# Fitting a nanobody to a DUF4258 protein

The target is a DUF4258 domain-containing protein. Its binding site spans a largely hydrophobic patch of strands, the neighboring loops and the edge of a helix.

Target sequence: MAVLKKIHEFGKRNRIEFTHHARLRMYKRGISAEDIRECLLKGRIVESHPNDRPYPSYLLFLEDKYLYTVCAVAETKIYIITAYYP

Starting nanobody: QVKLEESGGGLVQAGRSLRLSCAASEHLDDLYAIGWFRQAPGKERESVAVIMPIIDETSYADSVKGRFTISRDNAKKTLYLQMNSLKPEDTAVYYCAAKSFERLRKYSWGQGTQVTVSS

The predicted pose of the binder on its target:
């Protein structure tokens, strides 16, 4: 899937912007920036909103850490919206 | 769930202006996204203008760029759509819609307000 390749590339090149909302949730939940990057690199898409505006959004799941990440995928970077454990 | 109520629709001559308002139950800057959508008879609902407050980004449909302006008053929990240079093809039911961070899967919708543009 083309969007998953794009997410992996943004993760590899560290083109990641953490929103304030995401940073607050990550702090409260014990989720590190490295955990998020791993989710972008190794996670699978479990929910897609390709018609979201301004940018399409996706829910990713990293199975070995049971970590969910919500992101919005812009043209040159990925915005991290929130993250959580089940 | 965010509650939304539109107002300001009506019948207007082509070339004239109209301003829509949407009263929200939450402060707009606390929402993931809020915007205006429209549905003409026999057509699918389409986005018109949408704000993503957390990154302060706005998108407009190509058909309304330069004519419509979305804006908000966060203190009043009100979203606006200024519609200038109206055309008959702008005739539609206009909906206010929002996503909260608690319900990212699904927009909450207002009841809609009819805009009819006569030539």
């Amino acid at each position: 899937m083309a969007v998953l390749k794009k997410i992996h590339e943004f993760g590899k090149r560290n083109r990641i912007e953490f929103t304030h909302h995401a940073r607050l949730r990550m702090y409260k939940r014990g989720i590190s920036a490295e955990d998020i990057r791993e989710c972008l690199l190794k996670g699978r898409i479990v929910e897609s909103h390709p018609n979201d505006r301004p940018y399409p959004s996706y829910l990713l799941f990293l199975e070995d850490k049971y970590l969910y990440t919500v992101c919005a995928v812009a043209e040159t970077k990925i915005y991290i919206i929130t993250a959580y454990y089940p | 769930q965010v509650k939304l109520e539109e107002s300001g629709g009506g019948l207007v001559q082509a070339g004239r202006s109209l301003r829509l308002s949407c009263a929200a139950s939450e402060h707009l800057d606390d929402l993931y996204a809020i915007g205006w959508f429209r549905q003409a008879p026999g057509k699918e609902r389409e986005s018109v203008a949408v704000i993503m407050p957390i990154i302060d980004e706005t998108s407009y449909a190509d058909s309304v760029k330069g004519r419509f302006t979305i804006s908000r008053d966060n203190a009043k929990k009100t979203l606006y759509l200024q519609m200038n240079s109206l055309k008959p093809e702008d005739t539609a039911v206009y909906y206010c819609a929002a996503k909260s961070f608690e319900r990212l899967r699904k927009y909450s919708w207002g009841q809609g307000t009819q805009v009819t543009v006569s030539s």

All structures and binding effects here come from computation, not experiment. Numbering runs sequentially along each chain, without an antibody scheme. Names like I81 denote target residues, while numbered positions belong to the binder. Each round modifies the template, the best design so far.

## The P54 loop and the I81 patch

What comes of swapping L to I at position 28, E to K at 57 and F to L at 101? Position 28 has no steady contact, the glutamate lies against P54 and hydrogen-bonds to Y55, and the phenylalanine touches H21 and I81. Predicted affinity rises, and all three enter the template. The lysine keeps both neighbors without the hydrogen bond, and the leucine keeps only H21, so the contacts don't explain the gain.

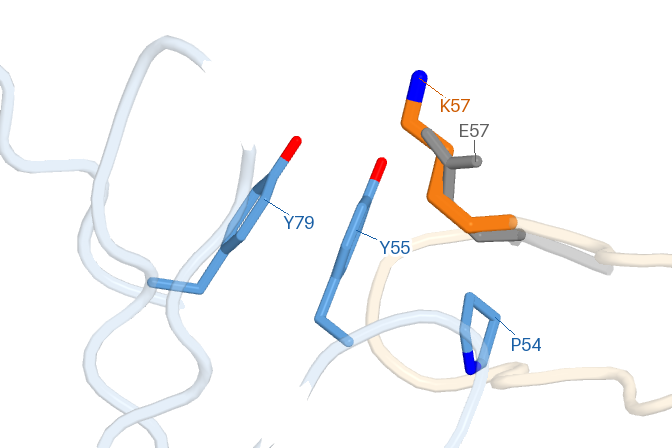
E to K at position 57 beside P54, Y55 and Y79, with the old side chain gray, the new one orange and target residues blue. Each close-up shows one of several predicted models, with close polar atoms joined by dashes; only those that persist from model to model count as bonds in the text.

How about Y to H at position 32, I to Y at 55, T to I at 58 and L to S at 101? The outgoing residues meet, respectively, I81, both Y55 and Y79, P54 (faintly) and H21. The modelled interaction gets much weaker. No reliable pose emerges, perhaps because several hydrophobic contacts change at once.

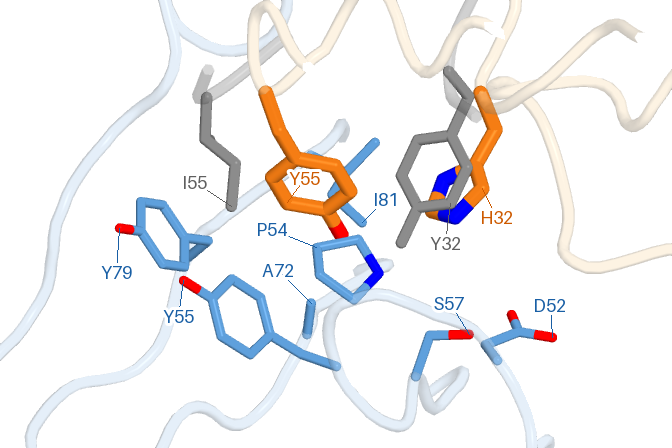
I to Y at position 55 and Y to H at 32, near Y55, Y79 and I81.

What if Y goes to Q at position 32, K to S at 99 and E to L at 102? The tyrosine rests on I81, while the lysine and glutamate form salt bridges with D52 and R25. Predicted affinity falls steeply. The binder cannot be placed with confidence, and removing the bridging charges may contribute.

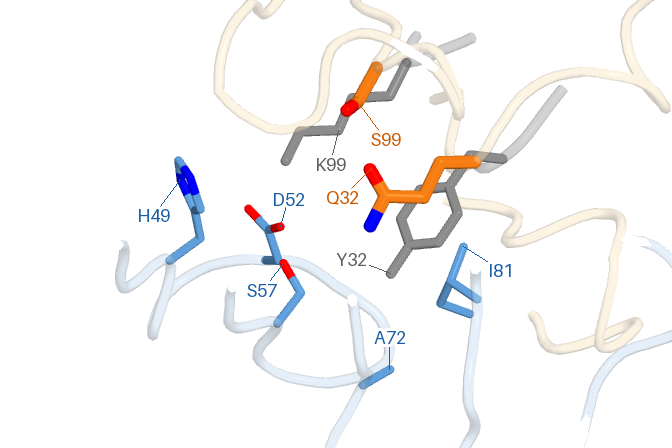
Y to Q at position 32 and K to S at 99, near H49, D52 and I81.

What does V to P at position 50, which leans on R53, do alone? It makes the modelled interaction far weaker. Proline touches R53 and P54, but contacts shift elsewhere, with position 57 losing P54. Proline lacks a backbone NH and may distort the strand leading into CDR2.

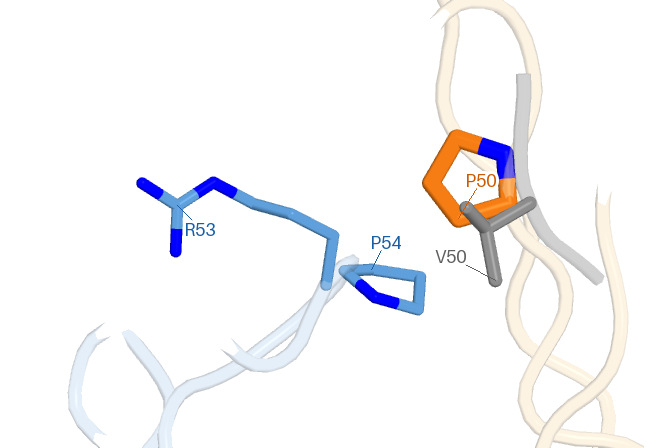
V to P at position 50, beside R53 and P54.

And Y to L at position 32, where the ring sits against I81? Predicted affinity rises, and leucine joins the template. It keeps that contact, positions 54 and 101 now reach I81 too, and the lysine at 99 hydrogen-bonds to H49. The smaller hydrophobic side chain probably lets its neighbors settle closer.

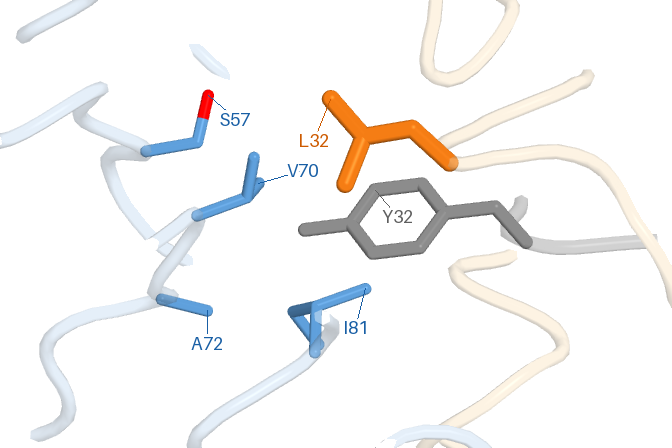
Y to L at position 32, with V70, A72 and I81.

## Along CDR2, from R53 to H21

What follows from V to Y at position 50, I to V at 51, S to D at 59 and R to Y at 103? Position 50 contacts R53 and 59 contacts P54, while 51 grazes P54 and 103 skims E47, L59, Y68 and Y84. Predicted affinity drops sharply. The aspartate forms a salt bridge with R53 and the tyrosine at 50 adds P54, but position 101 loses I81 and T82. Extra bulk at the loop may pry the binder off the strands.

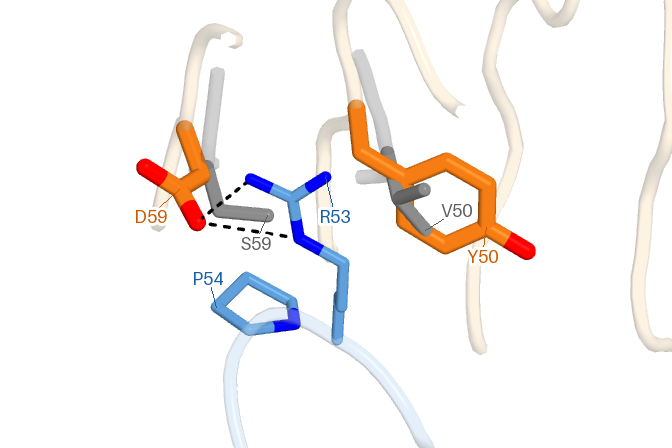
V to Y at position 50 and S to D at 59, beside R53 and P54.

Where do D to S at position 30, A to S at 33 and I to F at 54 lead? Only the isoleucine has steady partners: T19, H21 and I81. Predicted affinity holds about level, and the template stays. Phenylalanine keeps H21 and I81, the serine at 33 brushes R53, and position 52 gains A72, suggesting an even trade.

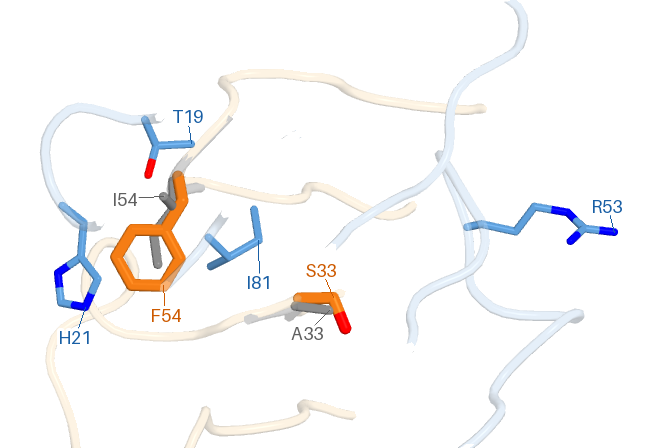
I to F at position 54 and A to S at 33, with H21, R53 and I81.

How does the binder take L to T at position 32, I to E at 55 and Y to R at 107? The leucine covers I81, the isoleucine meets Y55 and Y79, and the tyrosine just reaches D52. The modelled interaction weakens greatly. There is no dependable pose, though burying a charge against two aromatic rings would plausibly be costly.

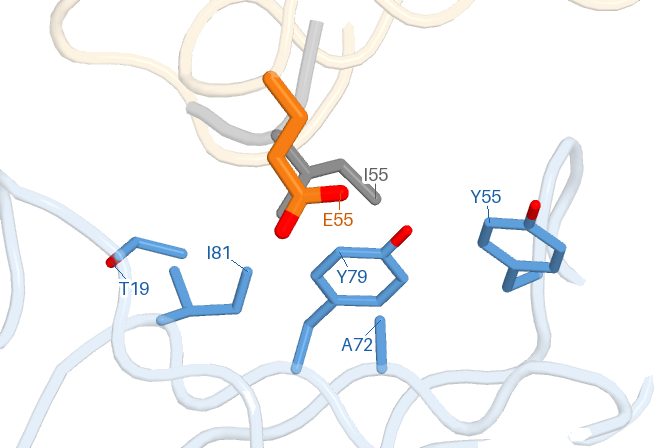
I to E at position 55, overlaid on the template's pose near Y55 and Y79.

What about M to F at position 52, I to V at 54 and L to Y at 104? Methionine lies on P54, isoleucine spans T19, H21 and I81, and leucine grazes E47. Predicted affinity falls a long way. The pose is uncertain, so crowding by the new rings is only a guess.

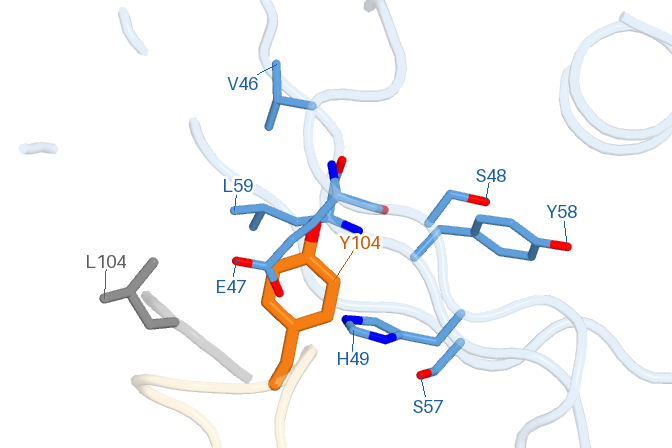
L to Y at position 104, overlaid on the template's pose near E47, H49 and L59.

What happens with I to L at position 51, I to P at 54 and Y to G at 107? Position 54 starts against T19, H21 and I81, while 51 and 107 lightly touch P54 and D52. The result is a much weaker modelled interaction. Proline misses H21 and position 101 leaves I81 and T82, possibly because proline and glycine reshape their loops.

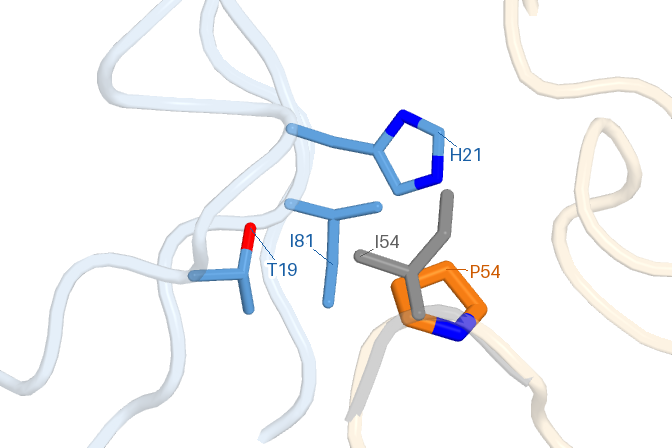
I to P at position 54, with T19, H21 and I81.

## H21 and the reach of CDR3

How do I to V at position 54, S to H at 59 and R to N at 105 fare? Isoleucine touches T19, H21 and I81, serine meets P54, and arginine lies along E47 and H49, with backbone hydrogen bonds to both. Predicted affinity falls heavily. Histidine adds R53, but asparagine hardly reaches its partners, valine misses H21, and position 101 loses I81 and T82. Thinner hydrophobic packing may be responsible.

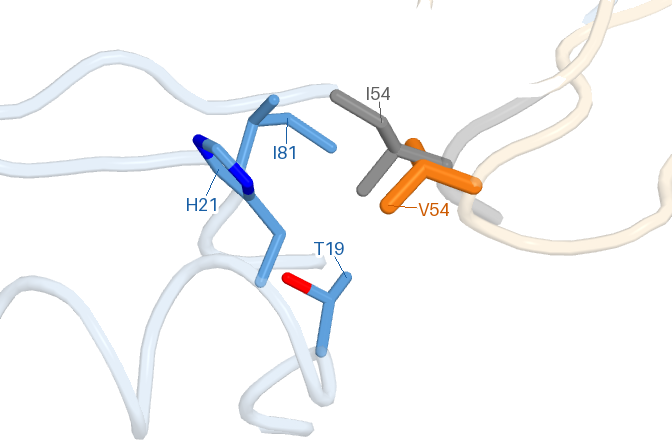
I to V at position 54, with T19, H21 and I81.

What if a round combines L to F at position 32, T to L at 58, L to R at 101 and Y to M at 107? Both leucines contact I81, the one at 101 also T82, while 58 and 107 skim P54 and D52. The modelled interaction becomes far weaker. Phenylalanine adds S57, and arginine trades the strand for a hydrogen bond to H21, perhaps because its charge suits the I81 patch poorly.

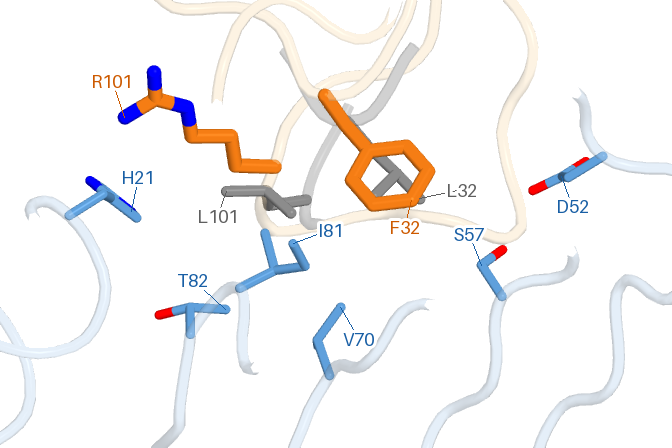
L to R at position 101 and L to F at 32, near H21, S57, I81 and T82.

What is the effect of I to T at position 54, I to M at 55 and R to A at 105? Position 54 holds T19, H21 and I81, 55 holds Y55 and Y79, and 105 holds E47 and H49. A large fall in predicted affinity follows. Methionine adds A72 and I81, and position 102 gains salt bridges to R25 and R29, but threonine and alanine scarcely touch the target. The additions apparently cannot replace the lost packing.

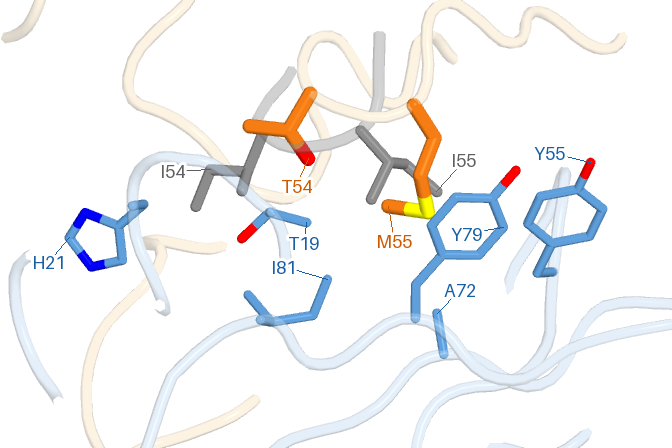
I to M at position 55 and I to T at 54, near T19, Y55, Y79 and I81.

And L to Y at position 32, I to A at 54, L to F at 101 and R to G at 105? The first three share I81, with 54 also on T19 and H21 and 101 on T82, while arginine engages E47 and H49. The modelled interaction weakens drastically. Both restored rings reach I81, but alanine has no steady partner, glycine makes only glancing contact, and position 99 loses H49. A gap at 54 is a plausible contributor.

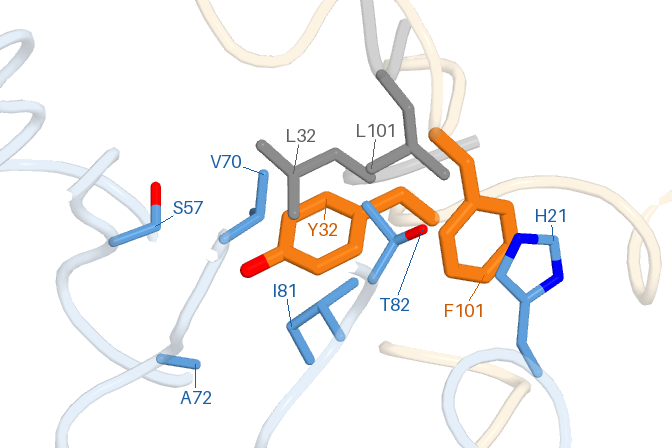
L to F at position 101 and L to Y at 32, near H21, I81 and T82.

What do A to S at position 33 and I to F at 54 do alongside R to N at 103 and R to S at 105? Alanine has no steady contact, and isoleucine spans T19, H21 and I81. Position 103 skims E47, L59, Y68 and Y84, and 105 engages E47 and H49. Predicted affinity rises, and the template takes all four. Phenylalanine rests on H21 and I81 and position 52 gains A72, while the other new residues touch little or nothing. The first two swaps were neutral when position 30 also changed, so shedding the arginines or keeping that aspartate may matter. The contacts don't settle it.

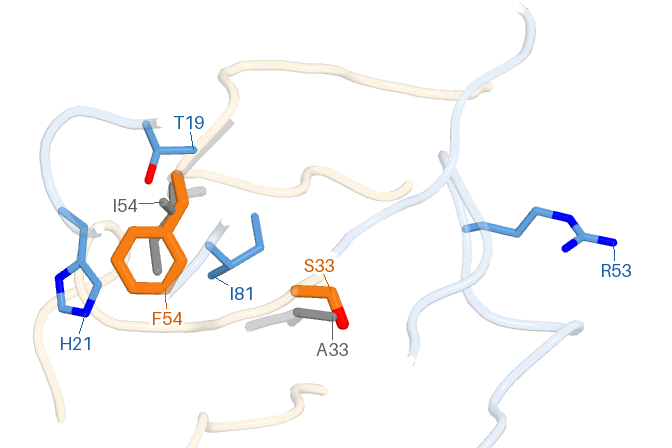
I to F at position 54 and A to S at 33, with T19, H21, R53 and I81.

How does this template respond to I to L at position 28, F to V at 54, L to I at 101 and Y to D at 107? Position 28 has no steady partner, 54 meets H21 and I81, 101 meets H21 and T82, and 107 brushes D52. The modelled interaction gets weaker. Valine exchanges I81 for T19, and although the isoleucine at 101 picks up I81, it may not make up for the missing ring.

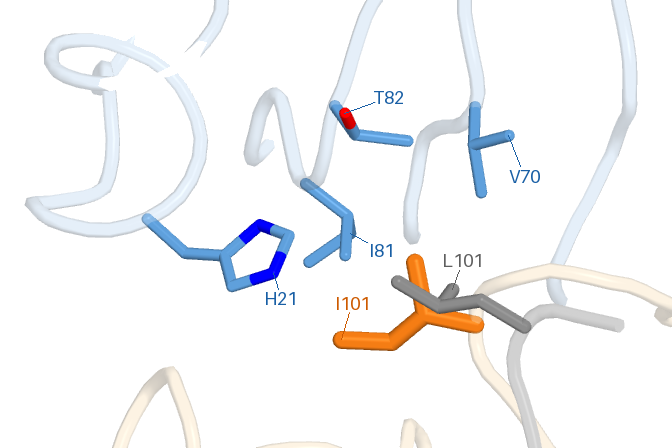
L to I at position 101, with H21, I81 and T82.

## The whole interface

The best design, with far higher predicted affinity than the start, carries I at position 28, L at 32, S at 33, F at 54, K at 57, L at 101, N at 103 and S at 105.

Its sequence: QVKLEESGGGLVQAGRSLRLSCAASEHIDDLLSIGWFRQAPGKERESVAVIMPFIDKTSYADSVKGRFTISRDNAKKTLYLQMNSLKPEDTAVYYCAAKSLENLSKYSWGQGTQVTVSS

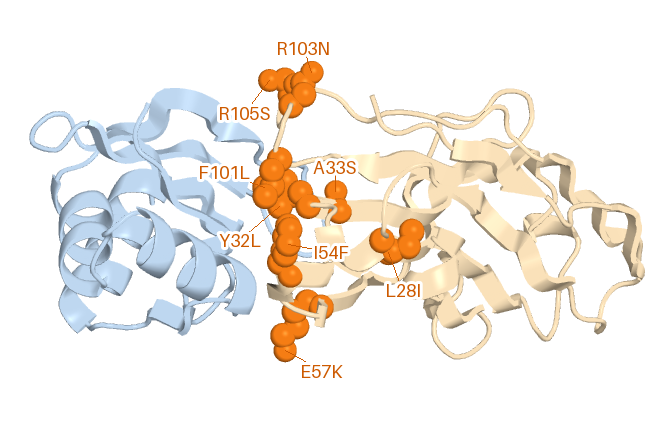
The final complex, with the target pale blue, the binder pale orange and side chains changed from the start as orange spheres.

The predictions favor hydrophobic cover over I81 and H21: leucine at positions 32 and 101, and isoleucine or phenylalanine at 54. Along the target's loop, they favor keeping valine at 50 against R53, methionine at 52 and serine at 59 against P54, and isoleucine at 55 against Y55 and Y79. Lysine at 57 lies along P54 and Y55, and lysine at 99 pairs with D52. The arginines at 103 and 105 appear dispensable.

Only two preferences rest on single swaps: leucine over tyrosine at 32, and valine over proline at 50. The combined rounds suggest avoiding smaller side chains at 54 and strongly polar or charged ones at 32, 55 and 101. They also caution against chasing new salt bridges or hydrogen bonds at the expense of the hydrophobic center.